User: The target is a bacterial YciI-related domain-containing protein: MKYLCQVWFDGAMLEAMTQEEKAELDANSLNYDKDLVDSGHMIVAQALQPPKSAVTVRVRSGELSVTDGPFAETKEALGGFILIKAKDLNEAIRVAAGIPLAKLGAIEVRPVHEFGAK

The starting binder is a nanobody, numbered sequentially along its chain: QVQLQESGGGLVQAGGSLRLSCTVSGRTFYNYDIGWFRQAAGKGREFVAAMGTFFGTTYHTDSVKGRFTISKDSAKNTMYLQMNSLKPEDTAVYYCAHVFIASPKIGESDVDNWGQGTQVTVSS

Co-folded model of the target and the binder:
Amino acid sequence: MKYLCQVWFDGAMLEAMTQEEKAELDANSLNYDKDLVDSGHMIVAQALQPPKSAVTVRVRSGELSVTDGPFAETKEALGGFILIKAKDLNEAIRVAAGIPLAKLGAIEVRPVHEFGAK
Amino acid sequence: QVQLQESGGGLVQAGGSLRLSCTVSGRTFYNYDIGWFRQAAGKGREFVAAMGTFFGTTYHTDSVKGRFTISKDSAKNTMYLQMNSLKPEDTAVYYCAHVFIASPKIGESDVDNWGQGTQVTVSS
Repeated sequence: MKYLCQVWFDGAMLEAMTQEEKAELDANSLNYDKDLVDSGHMIVAQALQPPKSAVTVRVRSGELSVTDGPFAETKEALGGFILIKAKDLNEAIRVAAGIPLAKLGAIEVRPVHEFGAK
Repeated sequence: QVQLQESGGGLVQAGGSLRLSCTVSGRTFYNYDIGWFRQAAGKGREFVAAMGTFFGTTYHTDSVKGRFTISKDSAKNTMYLQMNSLKPEDTAVYYCAHVFIASPKIGESDVDNWGQGTQVTVSS
């Protein structure tokens, strides 16, 4: 069964980190991605550019609206995602708990709607 | 699989500058770091510089710190190595590499895929 792990982080916390701390977090995050590939949990993982690179698109009564920035401007921002295979939600939670940013931010685990077996 | 292609190597006098480019193509389903290694004649490949995937954190080996700068242009899928104040001991084949950073000490065993290499020759 597939689960989307959404990785949220606090930008101010990251700005306060030293270069060495950021480098360690980068290394630990890539190492964990590799572990997930080796264990067969990984489907796709992508880090996202900062929220300032986002645009928000709406269409209301046929009218297009494009606004700079992310949909929600909160202290925590979406930093990336990991799509995984896991047997159940309990396994998906174990996988998510290992994501290094789980200690500094939050991982939202959402089951994927699936039509037909995969 | 990701494909790496280096360019920008050549012959330069000591004290001069060169900019190497690494163009990245192919499918990427997973996150990777991009780094530079070099191999002098008769030696193994040594780490030069890398940029982290998530925060753009840079590493440089001590011998190039302050002289070499790694940067990225995501719109062009290109990584650059700006090499200033070049010395004869910088003479080597320079490789672009996909790396997993498992520790602060990056070696050849941490490389998933290599480019073909580009020669840099620094004359005295």

Advisor: The structures and outcomes here are all model predictions, untested by experiment.

User: The first trial changes binder phenylalanine 55 to leucine and threonine 58 to serine. Phe55 touches target Leu14, Leu25 and Asp26; Thr58 has no steady contact. Weaker or stronger?

Advisor: Weaker, by prediction, with no reliable pose. Leucine may fill the ring's space poorly, but the substitutions' effects cannot be separated. The starting design remains the running best.

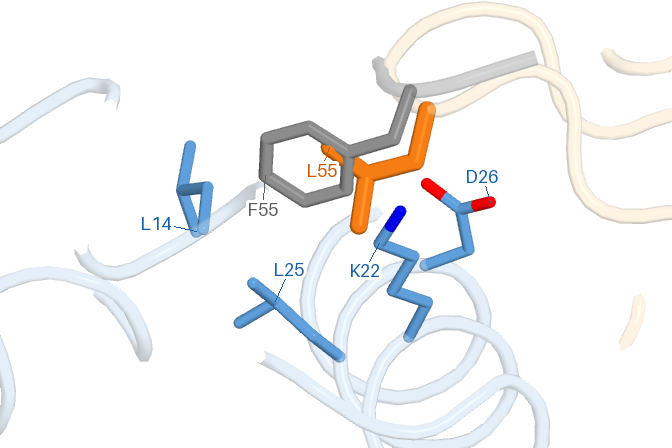
Phenylalanine 55 (old, gray) to leucine (new, orange), with target Leu14, Leu25 and Asp26 in blue. Throughout, dashed lines are the polar contacts of just the one model drawn; the discussion ignores those that don't recur across predictions.

User: Next come threonine 57 to phenylalanine and alanine 102 to aspartate. Thr57, in CDR2, rests against target Ala23; Ala102, in CDR3, grazes target Asn31. Keep the variant or drop it?

Advisor: Keep it; predicted binding improves, making this the running best. Phe57 meets target Leu14 and Lys22, while Asp102 only brushes the target. Binder Phe55 gains target Phe9 and Leu101, and binder Phe54 trades target Asp26 for Asp33. A larger hydrophobic patch plausibly helps, though this trial isolates neither substitution.

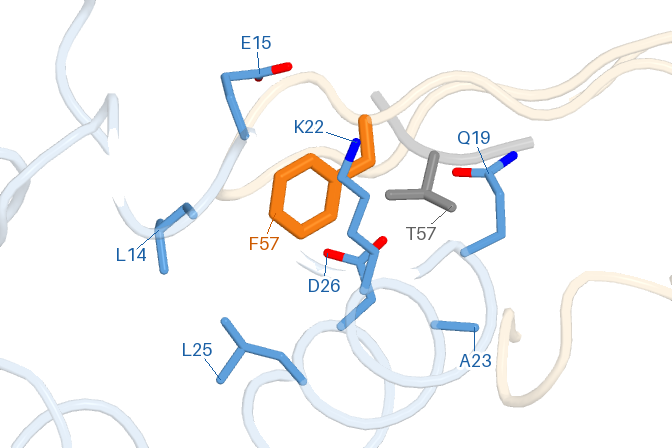
Threonine 57 to phenylalanine, with target Leu14, Lys22 and Ala23.

User: Would phenylalanine 57 to valine, replacing the ring against target Leu14 and Lys22, be a gain or a loss?

Advisor: A predicted loss. Val57 touches target Lys22 and Ala23 but misses Leu14, and binder Phe55 loses target Phe9 and Leu101. Valine is hydrophobic but probably too short.

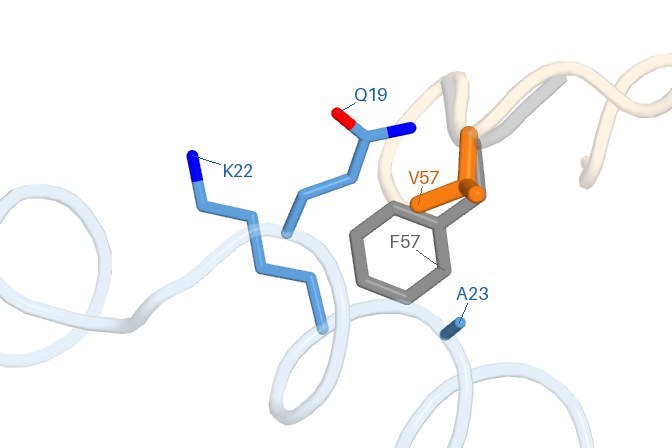
Phenylalanine 57 to valine, with target Gln19, Lys22 and Ala23.

User: Binder Tyr30, in CDR1, lies against target Asp33 and Val37. Does tyrosine 30 to aspartate undermine the running best?

Advisor: No, it keeps pace in the predictions, though it is not carried forward. Asp30 only grazes target Gln46, but binder Phe55 and Phe57 pick up target Ser29 and Leu25 respectively, perhaps compensating.

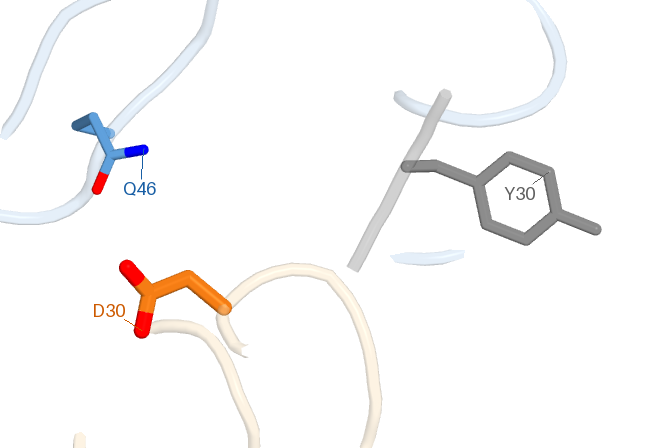
Tyrosine 30 to aspartate, with target Gln46.

User: Binder Phe29, also in CDR1, makes a backbone-to-backbone hydrogen bond with target Ala45. What happens to affinity with phenylalanine 29 to tryptophan?

Advisor: Predicted affinity falls. The larger ring may be hard to accommodate, but there is no dependable pose to show why.

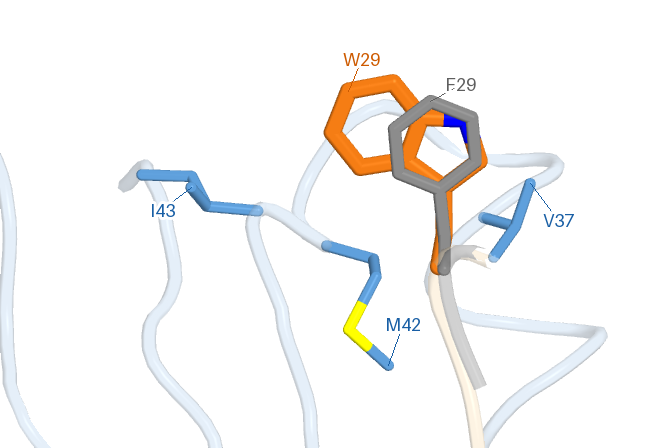
Phenylalanine 29 to tryptophan, with target Val37, Met42 and Ile43.

User: Take phenylalanine 29 to leucine with phenylalanine 57 to isoleucine. Phe29 bonds to target Ala45, and Phe57 covers target Leu14 and Lys22. Weaker or stronger?

Advisor: Weaker, as modelled. Leu29 keeps the backbone bond and adds target Val44. Ile57 reaches only target Ala23, and binder Phe55 again loses target Phe9 and Leu101. The resemblance to valine suggests position 57 is responsible, without proving it.

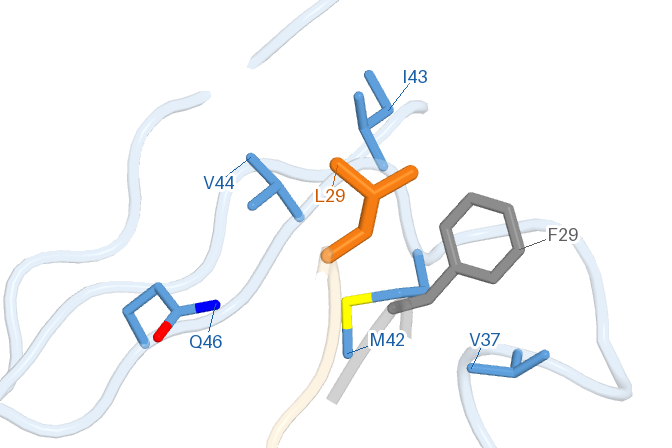
Phenylalanine 29 to leucine, with target Val37, Met42 and Val44.

User: Phenylalanine 57 to threonine swaps the ring on target Leu14 and Lys22 for the original residue, leaving binder Asp102 in place. Keep or drop?

Advisor: Drop it; predicted binding suffers. Thr57 returns to target Ala23, and binder Phe55 parts from target Phe9 and Leu101. This isolates Phe57 as a contributor to the earlier gain, apparently in part by helping seat Phe55.

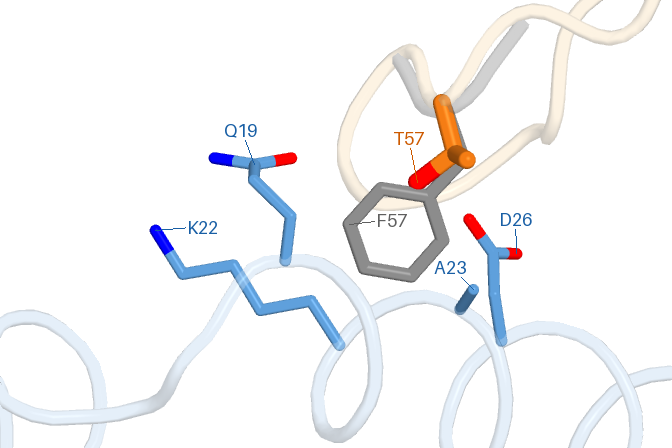
Phenylalanine 57 to threonine, with target Lys22, Ala23 and Asp26.

User: At that same contact with target Leu14 and Lys22, would phenylalanine 57 to histidine be a gain or a loss?

Advisor: A computed loss, with no trustworthy placement of the binder. Histidine is aromatic, but its smaller, more polar ring probably suits leucine and lysine's hydrocarbon stem less well.

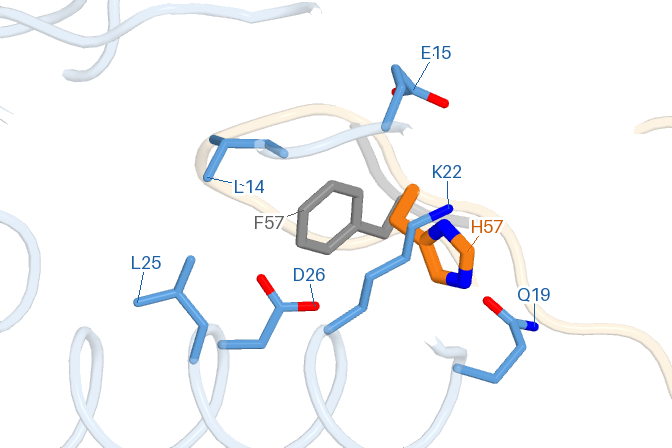
Phenylalanine 57 to histidine, with target Leu14, Lys22 and Leu25.

User: Binder Thr53, in CDR2, lightly touches target Leu30 and Ala47. Does threonine 53 to isoleucine undermine what already works?

Advisor: No, it is predicted to build on it, and becomes the running best. Ile53 itself only skims target Leu30, but binder Tyr30 gains packing and a hydrogen bond with target Asp38, and binder Phe57 adds target Leu25. The benefit may be indirect, through how the loops settle.

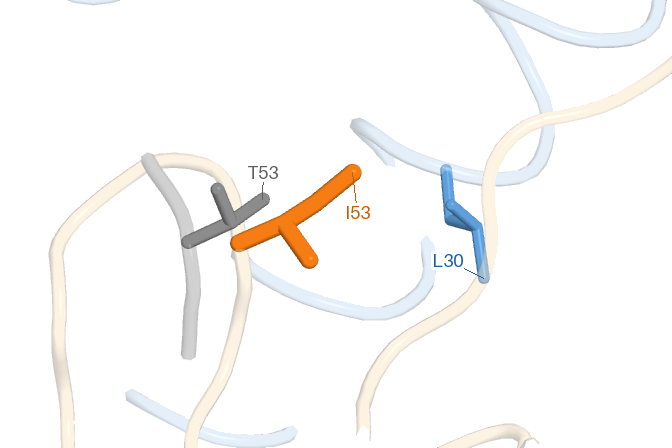
Threonine 53 to isoleucine, with target Leu30.

User: Binder Gly52 just reaches target Asp26. What happens to affinity with glycine 52 to leucine?

Advisor: Expected affinity falls sharply, and no convincing pose emerges. CDR2 may need glycine's flexibility here, or lack room for a bulky side chain.

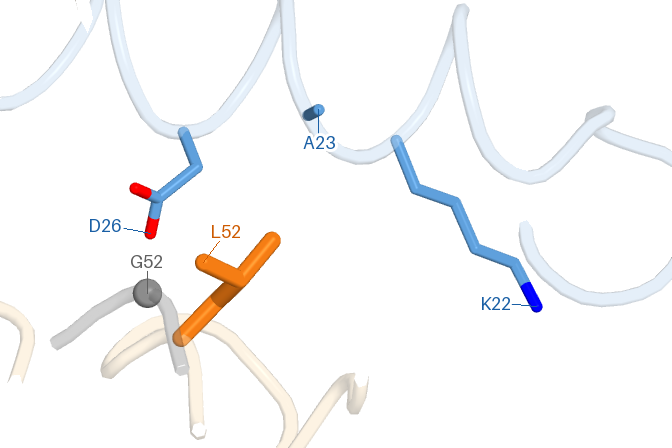
Glycine 52 to leucine, with target Lys22, Ala23 and Asp26.

User: Binder Phe54 sits against target Ser29, Leu30 and Asp33. Weaker or stronger with phenylalanine 54 to leucine?

Advisor: Weaker in the model. Leu54 retains target Ser29 and Leu30 but misses target Asp33, which also loses its hydrogen bond from binder Asn31. The ring seems to span this stretch of helix better.

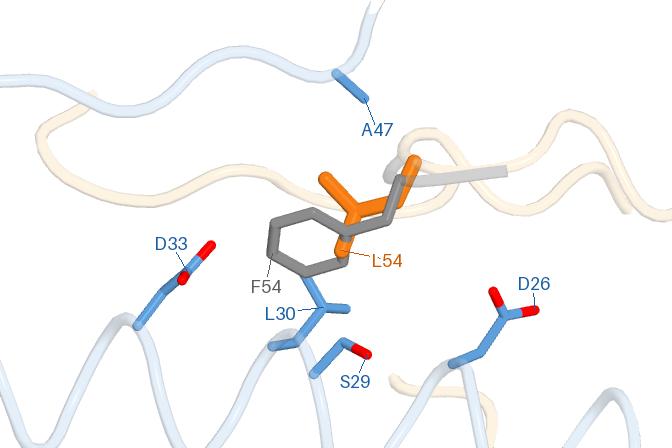
Phenylalanine 54 to leucine, with target Ser29, Leu30 and Asp33.

User: The binder's own Asp33, in CDR1, grazes target Leu30. Would you keep aspartate 33 to leucine or drop it?

Advisor: Drop it; predicted binding suffers badly. Leu33 meets target Asp26 in a shifted pose, and the hydrogen bonds from binder Tyr30 and Asn31 to target Asp38 and Asp33 disappear. A nonpolar contact with a charged residue is probably a poor exchange for them.

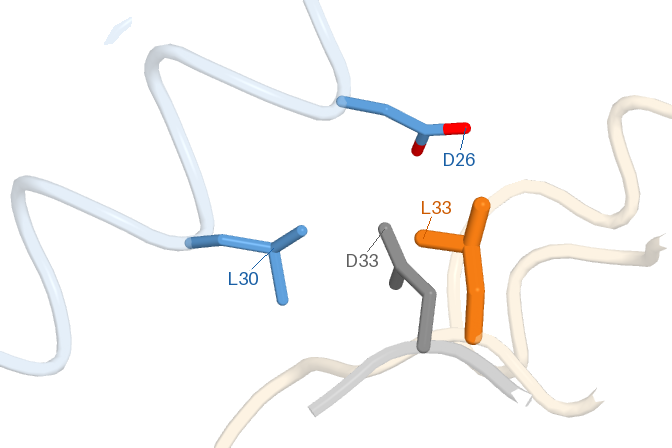
Binder aspartate 33 to leucine, with target Asp26 and Leu30.

User: Binder Phe57 now contacts target Leu14, Lys22, Leu25 and Asp26. Would phenylalanine 57 to lysine be a gain or a loss?

Advisor: A large predicted loss, leaving the pose uncertain. Despite target Asp26 nearby, a positive charge likely fits poorly beside the target's leucines and lysine.

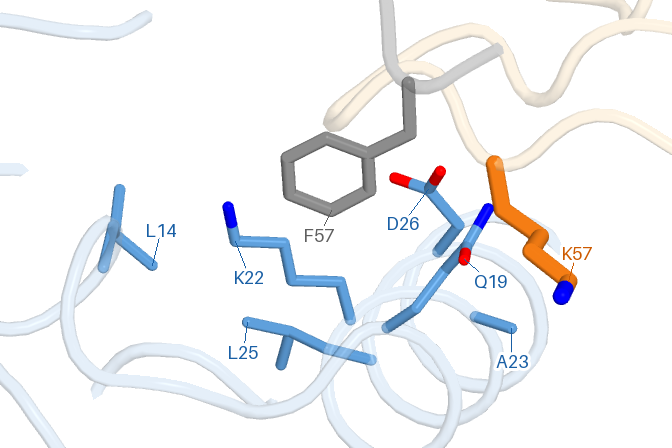
Phenylalanine 57 to lysine, with target Leu14, Lys22, Leu25 and Asp26.

User: Consider glycine 52 to tyrosine with tyrosine 59 to phenylalanine. Gly52 brushes target Asp26; Tyr59 touches target Gln19 and Ala23, hydrogen bonding to Ala23's backbone and to Asp26. Does the pair undermine the running best?

Advisor: Yes, severely, according to the prediction. The pose shifts, with Tyr52 against target Ala23 and Asp26, Phe59 retaining only target Gln19, and binder Tyr30 losing target Lys34 and Asp38. Added bulk at 52, the missing hydroxyl at 59, or both could be responsible.

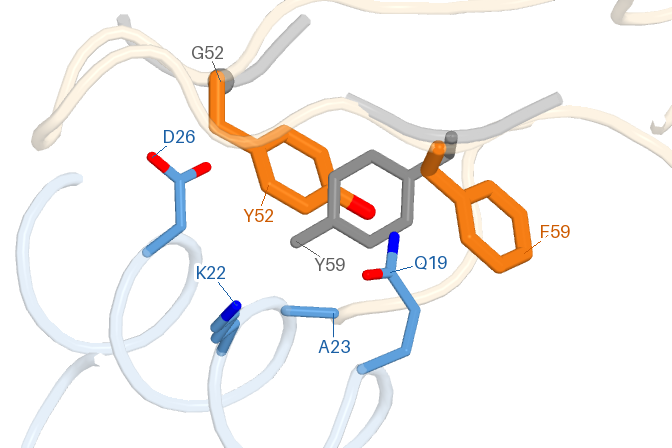
Glycine 52 to tyrosine and tyrosine 59 to phenylalanine, with target Gln19, Ala23 and Asp26.

User: What happens to affinity with isoleucine 53 to tryptophan plus threonine 58 to serine? Ile53 skims target Leu30, and Thr58's backbone hydrogen bonds to target Gln19.

Advisor: Computed affinity falls steeply, without a reliable pose. Serine could still make a backbone bond, so crowding by tryptophan seems likelier, but neither substitution is tested alone.

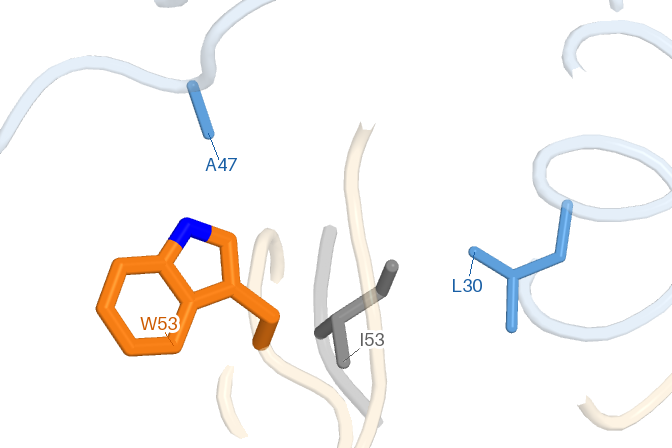
Isoleucine 53 to tryptophan, with target Leu30 and Ala47.

User: Binder Phe29 now only grazes target Val37. Weaker or stronger with phenylalanine 29 to lysine?

Advisor: Stronger, by prediction, so it is carried forward. Lys29 lies along target Val37 and forms a salt bridge with target Asp38. Lysine probably suits this spot because its hydrocarbon stem covers the valine while its charged tip reaches the acid.

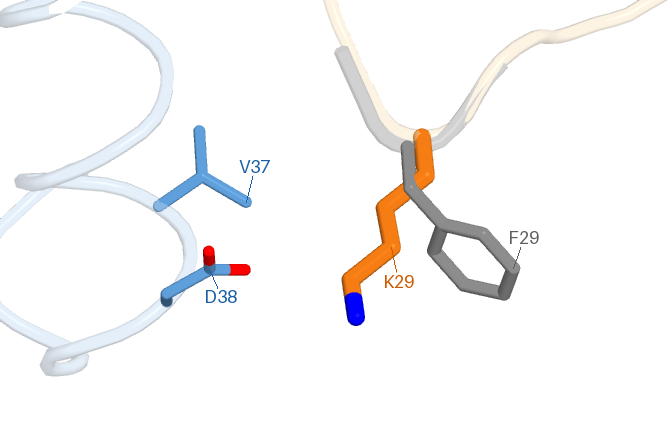
Phenylalanine 29 to lysine, with target Val37 and Asp38.

User: Which design is best overall?

Advisor: The one combining phenylalanine 29 to lysine, threonine 53 to isoleucine, threonine 57 to phenylalanine and alanine 102 to aspartate. It is predicted to be far better than the start, with moderate confidence in its interface.

Its sequence is: QVQLQESGGGLVQAGGSLRLSCTVSGRTKYNYDIGWFRQAAGKGREFVAAMGIFFGFTYHTDSVKGRFTISKDSAKNTMYLQMNSLKPEDTAVYYCAHVFIDSPKIGESDVDNWGQGTQVTVSS

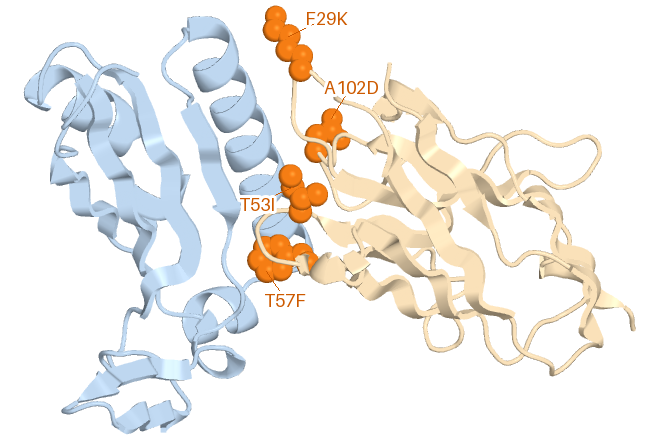
The final complex, with the target pale blue, the binder pale orange and substituted side chains as orange spheres.

User: What does this target want from a binder?

Advisor: The predictions favor an aromatic CDR2 core: Phe54 across target Ser29, Leu30 and Asp33; Phe55 among target Phe9, Leu14, Leu25 and Leu101; and Phe57 on target Leu14, Lys22 and Leu25. The evidence is firmest at 57, where smaller, polar and charged replacements all fare worse.

Around that core, they favor polar partners for the target's acids: binder Lys29 and Tyr30 for Asp38, binder Asn31 for Asp33, and binder Tyr59 for Asp26. Tyr30 appears replaceable, but is tested only before its hydrogen bond forms. Isoleucine is preferred to threonine at binder position 53, and CDR3's Phe100, Ile101 and Pro104 add packing that no trial probes.

The predictions argue against giving up the core rings, adding bulk at binder Gly52, putting leucine at binder position 33, and using tryptophan at 29 or, less certainly, 53.